# Side-chain swaps in a nanobody against a DUF4129 protein

The target is a DUF4129 domain-containing protein from a Chloroflexota bacterium.

Target sequence: MAASPIGSFPSQVGAAQLVWLIRAAAEGEISPQDFVKSFRDVHEVNEAAGRIRYDSREQARLVWDVLWELEYYSPDPSKEENPEDWNSLETVMKTVKRSAAKLAELQK

Starting nanobody, numbered sequentially rather than by an antibody scheme: QVQLVESGGGLVQAGGSLRLSCAASGSISGSHRMGWYRQAPGKQRELVAAIRSDGAIRYADSVKGRFTLSRDNAKNTVYLQMNSLKPEDTAVYYCNVDDQESYWGQGTQVTVSS

Here is the predicted structure of the unmutated complex.
Amino acid sequence: MAASPIGSFPSQVGAAQLVWLIRAAAEGEISPQDFVKSFRDVHEVNEAAGRIRYDSREQARLVWDVLWELEYYSPDPSKEENPEDWNSLETVMKTVKRSAAKLAELQK
Amino acid sequence: QVQLVESGGGLVQAGGSLRLSCAASGSISGSHRMGWYRQAPGKQRELVAAIRSDGAIRYADSVKGRFTLSRDNAKNTVYLQMNSLKPEDTAVYYCNVDDQESYWGQGTQVTVSS
Repeated sequence: MAASPIGSFPSQVGAAQLVWLIRAAAEGEISPQDFVKSFRDVHEVNEAAGRIRYDSREQARLVWDVLWELEYYSPDPSKEENPEDWNSLETVMKTVKRSAAKLAELQK
Repeated sequence: QVQLVESGGGLVQAGGSLRLSCAASGSISGSHRMGWYRQAPGKQRELVAAIRSDGAIRYADSVKGRFTLSRDNAKNTVYLQMNSLKPEDTAVYYCNVDDQESYWGQGTQVTVSS
């Protein structure tokens, strides 16, 4: 089996876990549904541990662009009280792919 | 290091108003996200309102129309105007600034009696 170009999921709680998930979802190594669940869970653990420190302001911005979209994610916006306030999975994944591309540029 | 100081909490009857302030002791210019979270006993901390660097604002559905978030960049201060308060709004309210690191205040208690 070919090795993943983004490496394995970081074992240490920290911002690197969030970056990994964004890149993995963009590369198709995890499904969009698995991404949403895992990203939310990992972010909650990171916040509770007080361990979210990013390598740069730009890295932080790229991760927070995804978090911003996820705060109003719905599996079916048409079933929400105010459908226009909610993001579809497609909208979330567009932001994930955009952030992943820019995160890859930062690693050079 | 940025220190965040909340003020404006207190005890208020249902239907009343409070204005929370969060003053930063250091520069938060260019911070990508500022806002308020709250936590009631035995519950998870939840977003109340947040503002992004480009001015976009989001509110929790439970506070829309009643709470207003604003920012005074010259004073490095974020405000939360809370109107039509309900007992369900009772919680410790935390100011948060997200930049390269996350900064949190110590929290201010808001208690709404019926």

All structures and outcomes here come from computed predictions, not from experiments or measured affinities.

## The three loops and the target's R57 to Y72 stretch

S31G, in the binder's CDR1, is computed to be unfavorable against the starting design, which stays as the baseline. S31 only grazes target R57, yet with glycine the complex cannot be placed reliably. So faint a contact hardly explains the result, and glycine may instead make the loop too flexible.

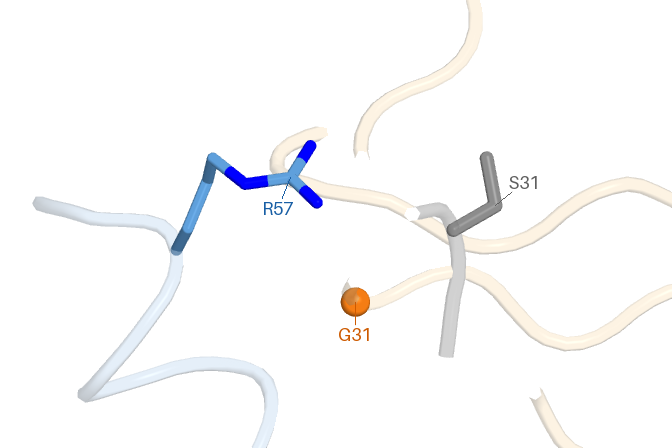
S31G near target R57, laid onto the baseline's pose, with the old side chain in gray, the new one in orange and target residues in blue. Throughout, dashed lines are the polar contacts of just the one model drawn; the description keeps to bonds found in a majority of the models.

R52W, in CDR2, is computed to be strongly unfavorable. The binder's arginine lies against target W68, while the tryptophan variant finds no dependable binding arrangement. Two aromatic rings can pack well together, but a rigid indole probably cannot follow the path of a long, flexible arginine, and it gives up the positive charge too.

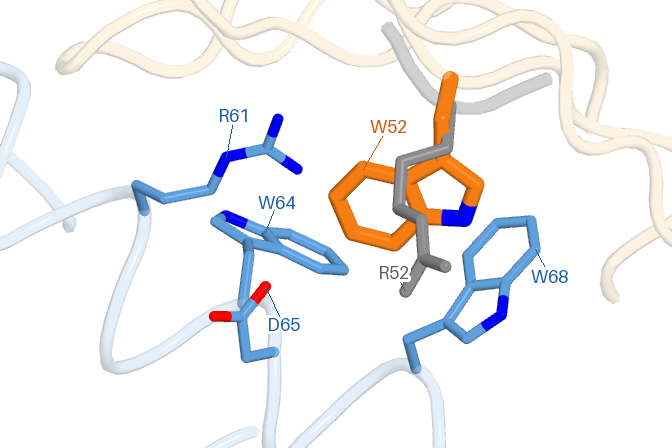
R52W laid onto the baseline's pose, with target R61, W64, D65 and W68.

In CDR3, D99I comes out neutral and is not kept. The aspartate's salt bridge to target R57 gives way to isoleucine packing against the same residue. Next door, binder Q100 loses its backbone-to-backbone hydrogen bond with target Y54 and its bond to the backbone of target D55. Nonpolar contact with the arginine's stem may roughly offset these polar losses.

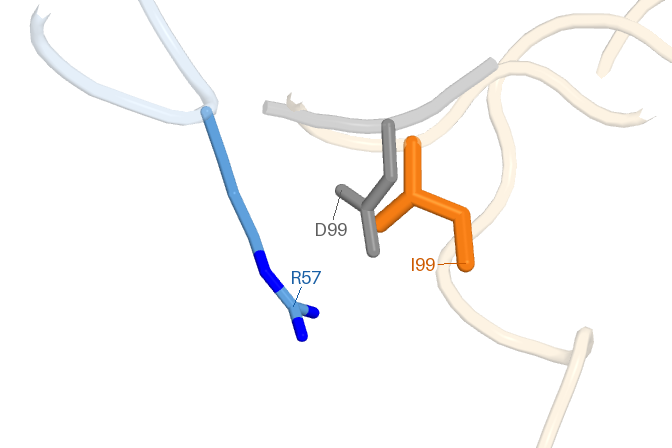
D99I beside target R57.

The CDR2 swap S53E is also computed to be neutral, so serine stays. S53 hydrogen-bonds to target R61, whereas glutamate only brushes it. An acid near an arginine suggests a salt bridge, but that takes suitable geometry as well as opposite charges, and none forms in the model.

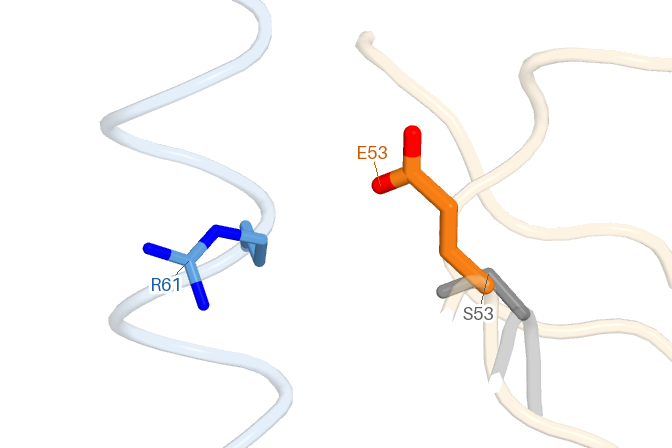
S53E beside target R61.

Further along CDR2, R58S is computed to be strongly unfavorable. Binder R58 hydrogen-bonds to the backbone of target W68 and rests against both W68 and Y72. With serine, there is no trustworthy placement of the nanobody. The short side chain presumably can neither reach that backbone nor cover the two aromatic residues.

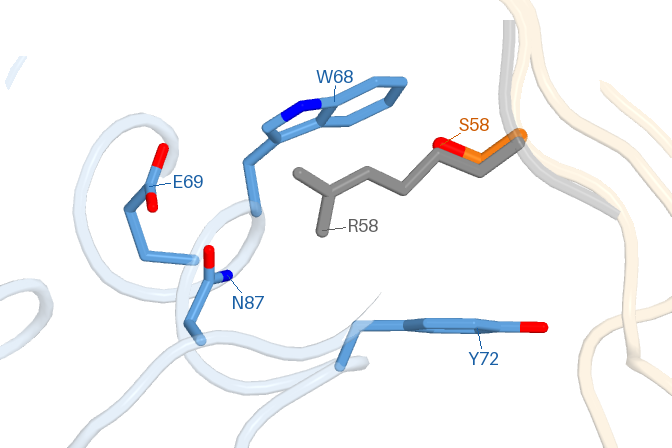
R58S laid onto the baseline's pose, with target W68, E69, Y72 and N87.

## CDR1 and the helix around target R61 and W64

H32N is computed to be unfavorable. The binder's histidine sits against target A60, R61 and W64, and the asparagine variant's binding geometry is uncertain. Asparagine retains some of histidine's hydrogen-bonding ability but has no ring, which suggests that the flat packing surface is what matters.

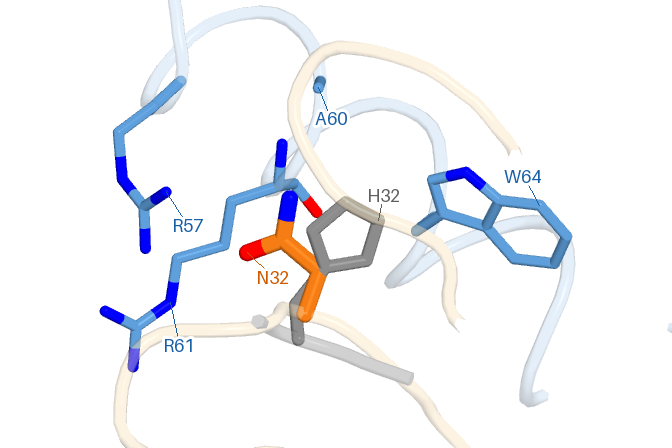
H32N with target R57, A60, R61 and W64.

For S31L, the computed effect is neutral, and the baseline is still the starting sequence. Serine's marginal contact with target R57 disappears, and leucine finds no consistent partner. Since leucine is tolerated where glycine is not, this position may contribute more through loop conformation than through touching the target.

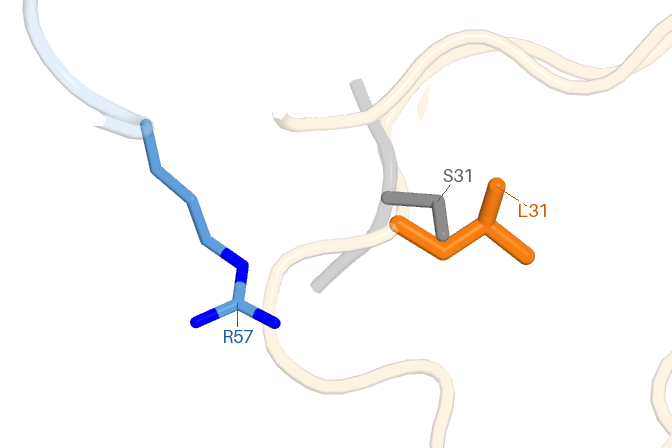
S31L near target R57.

H32Y is computed to be favorable and becomes the new baseline. Tyrosine keeps the packing against target R61 and W64, gives up the contact with A60, and adds a hydrogen bond to target D65. The backbone of binder G30 also gains a hydrogen bond to target R61. A plausible reading is that the ring preserves histidine's packing role while the hydroxyl reaches a polar partner further along the helix.

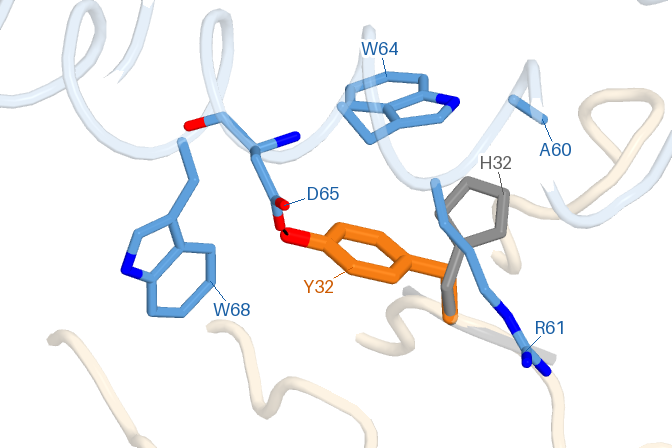
H32Y with target A60, R61, W64, D65 and W68.

On this baseline, S29D is computed to make no real difference and is dropped. Serine and aspartate both lie at the very edge of contact with target R57. The added negative charge forms no salt bridge, probably because the position is too peripheral.

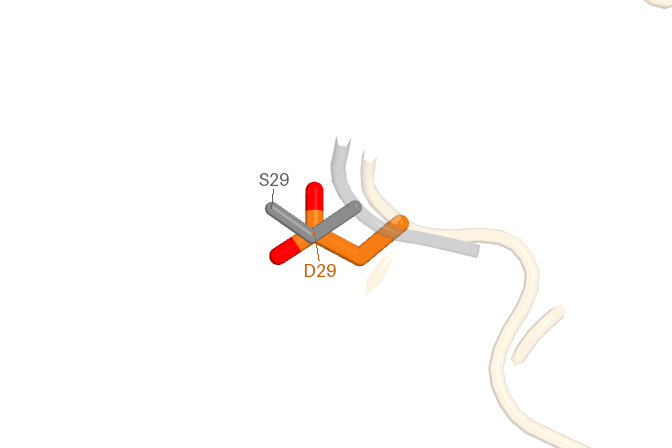
S29D, with no target residue close enough to be drawn.

Y32E is computed to be strongly unfavorable. The tyrosine packs against target R61 and W64 and bonds to D65, while glutamate leaves the complex without a reliable arrangement. Although an acid could in principle pair with R61, the swap removes the ring and likely brings a repelling charge toward D65.

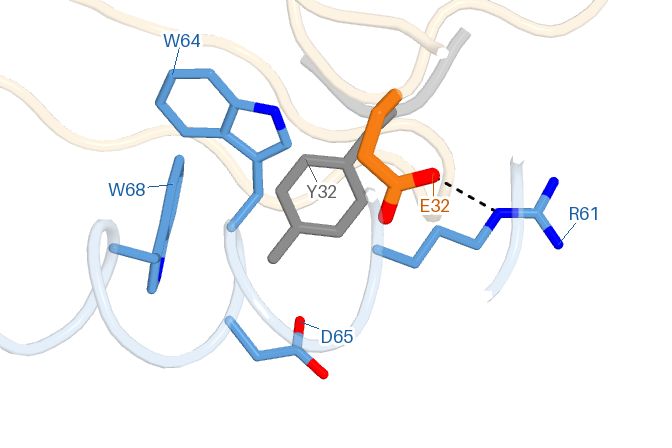
Y32E with target R61, W64, D65 and W68.

With the shorter acid, Y32D, the prediction is again strongly unfavorable. No convincing pose emerges to replace tyrosine's packing and hydrogen bond. Both acids fare badly despite their different reach, which points to the charge or the missing ring as the trouble.

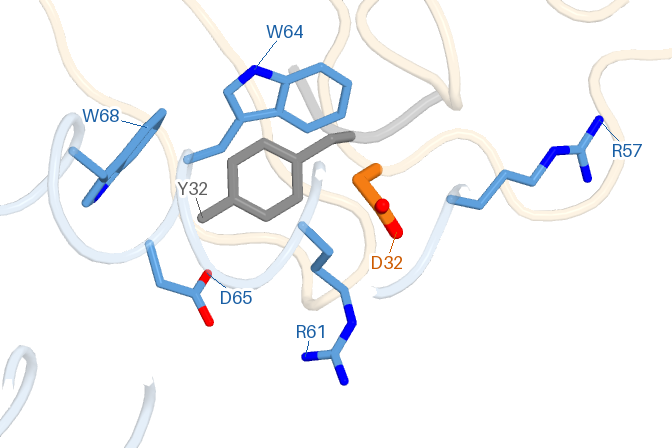
Y32D with target R57, R61, W64, D65 and W68.

Y32F is computed to be neutral, so tyrosine remains. Phenylalanine cannot hydrogen-bond to target D65, but it keeps the contacts with R61 and W64 and adds R57 and A60. Elsewhere, binder Q100 gains packing against target R57 and A60, and binder E101 against target R51. In exchange, binder G30 loses its bond to target R61, and Q100 loses its packing and backbone pairing with target Y54. The aromatic ring looks like the main requirement, with extra packing apparently able to stand in for the hydroxyl.

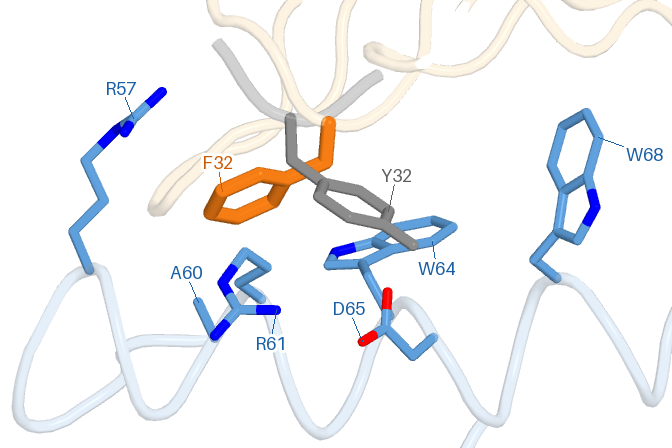
Y32F with target R57, A60, R61, W64, D65 and W68.

## CDR2 at target W68 and CDR1 at target R61

The CDR2 swap A56R is computed to be strongly unfavorable. In the baseline, the alanine makes only glancing contact with target W68, and the arginine variant cannot be docked with confidence. The contacts do not settle why. Crowding is one possibility, and another is repulsion within a loop that already carries binder R52 and R58.

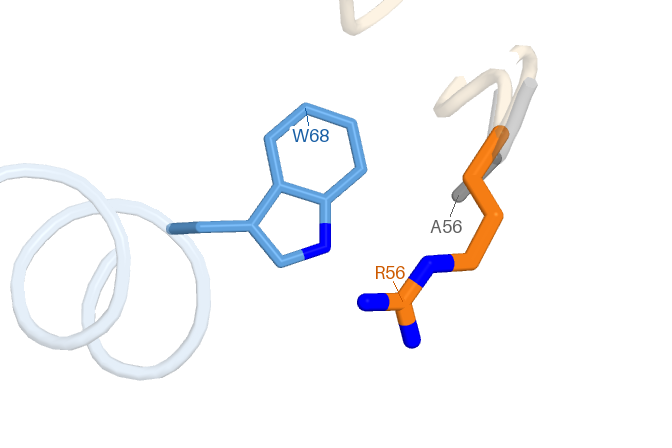
A56R laid onto the baseline's pose, with target W68.

Back in CDR1, G30A is neutral in the calculation and is not carried forward. Glycine and alanine make the same backbone hydrogen bond to target R61. That bond needs no particular side chain, and the loop seems to have room for a methyl group without gaining anything from it.

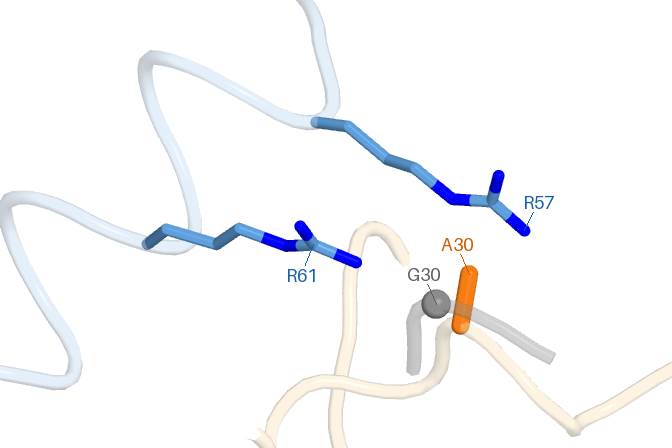
G30A with target R57 and R61.

R58I is computed to be strongly unfavorable. In this baseline, binder R58 forms a salt bridge with target E69, besides bonding to the W68 backbone and lying against W68 and Y72. The isoleucine variant has no well-defined binding mode. As neither small, polar serine nor hydrophobic isoleucine can substitute, the site appears to need arginine's combination of reach, charge and hydrogen-bond donors.

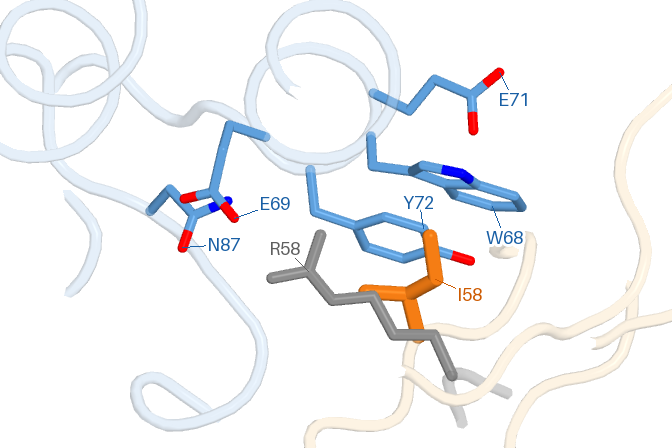
R58I with target W68, E69, E71, Y72 and N87.

## The loops facing target E47, R57 and W68

D98N, in CDR3, is computed to be favorable and joins H32Y in the baseline. Aspartate and asparagine both pack against target W64, so the direct contact changes little. Binder S102 gains a hydrogen bond to target E47, while binder G30 loses its backbone bond to target R61. The swap removes a charge at nearly constant size, and a neutral amide may sit more comfortably against a tryptophan and in the neighborhood of the acidic E47.

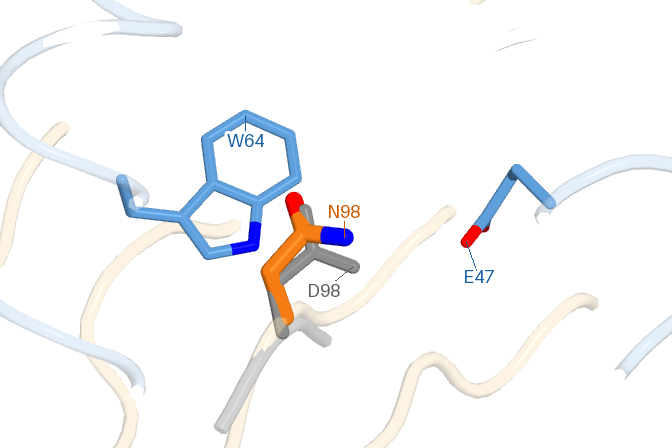
D98N with target E47 and W64.

In CDR1, G30N is computed to be favorable, and the baseline takes it on as well. Glycine at this stage only skims target R57, whereas the asparagine's backbone hydrogen-bonds to both R57 and R61. Binder D99 adds packing against target R57 and a salt bridge to R61, and binder Q100 bonds to the R57 backbone. The costs are Q100's backbone pairing with target Y54 and the bond from binder S102 to target E47.

Because N30 bonds through its main chain, the benefit may come from a loop shape that asparagine favors. Alanine gives no such gain, though it is tested before D98N, so the comparison is imperfect.

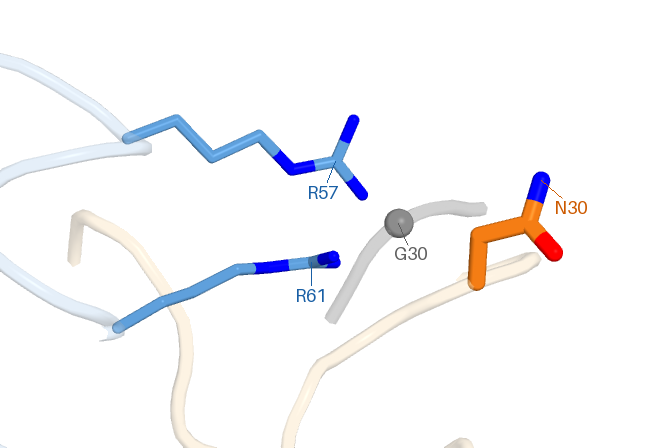
G30N with target R57 and R61.

For R52N, in CDR2, the computed result is strongly unfavorable. Asparagine still lies against target W68, as arginine does, but contacts shift in the other loops. Binder Y32 loses its hydrogen bond to target D65, instead bonding to the R57 backbone and packing against R57 and A60. Binder N30 loses its bond to target R61, and binder D99 its packing against R57. Taken with R52W, this suggests that merely touching W68 is not enough: arginine's length and charge may help hold the whole nanobody in register.

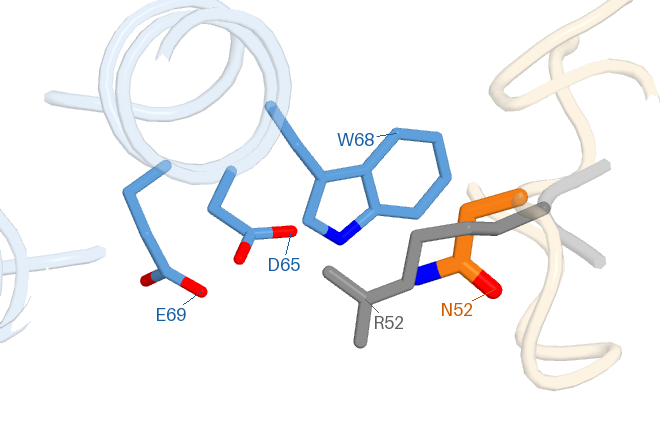
R52N with target D65, W68 and E69.

S102E, in CDR3, is computed to be unfavorable, so serine is retained. S102 has only a faint contact with target E47. Glutamate hydrogen-bonds to target H43 and Y54 and packs against I52 and W64, but it also puts its negative charge close to E47. Binder R45 gains a salt bridge to target E47, binder E101 and Y103 pack against target R51, and binder Q100 loses its bond to the target R57 backbone. Charge repulsion, or the cost of partly burying a carboxylate, may outweigh the added contacts.

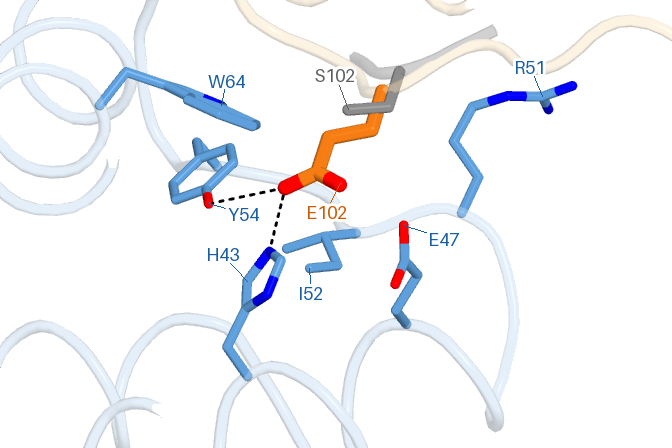
S102E with target H43, E47, R51, I52, Y54 and W64.

## The whole interface

The best design is H32Y+D98N+G30N. It is computed to be strongly favorable relative to the start, and its predicted interface is moderately confident.

Final sequence: QVQLVESGGGLVQAGGSLRLSCAASGSISNSYRMGWYRQAPGKQRELVAAIRSDGAIRYADSVKGRFTLSRDNAKNTVYLQMNSLKPEDTAVYYCNVNDQESYWGQGTQVTVSS

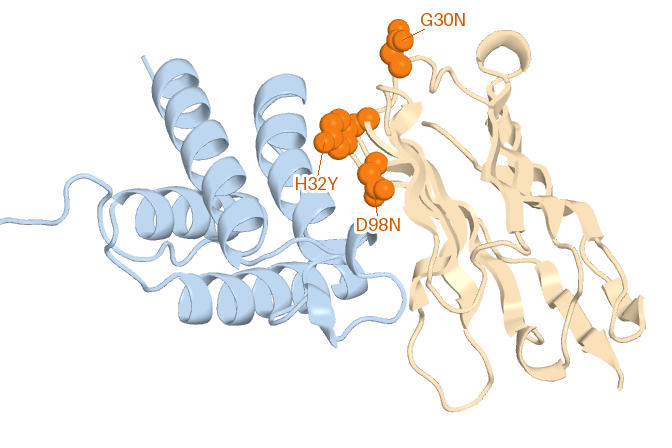
The final complex, with the target in pale blue, the binder in pale orange and the side chains changed by H32Y+D98N+G30N as orange spheres.

The predictions favor a binder that covers target W64, W68 and Y72 while pairing with the charges around them. In CDR2, that means arginine at both 52 and 58, the former against target W68 and the latter spanning W68, E69 and Y72. In CDR1, position 32 calls for an aromatic ring against target R61 and W64, with tyrosine and phenylalanine about equal, and asparagine at 30 appears to help the backbone engage target R57 and R61. In CDR3, a neutral amide at 98 is preferred to an acid beside target W64.

Other modelled contacts surround this core. Binder D99 pairs with target R57 and R61, although isoleucine is tolerated there in the starting design. Binder R33, K64 and E101 form salt bridges with target E71, D85 and R53 respectively, and binder Q100 lies along target Y54 to R57, but no swap tests these residues.

The predictions argue against replacing either CDR2 arginine, removing the ring at binder position 32 (especially for an acid), or introducing glycine at 31, arginine at 56 or glutamate at 102. Acids at binder positions 29 and 53 bring no predicted gain, so a charge seems worth adding only where it can reach a partner and stay clear of like charges.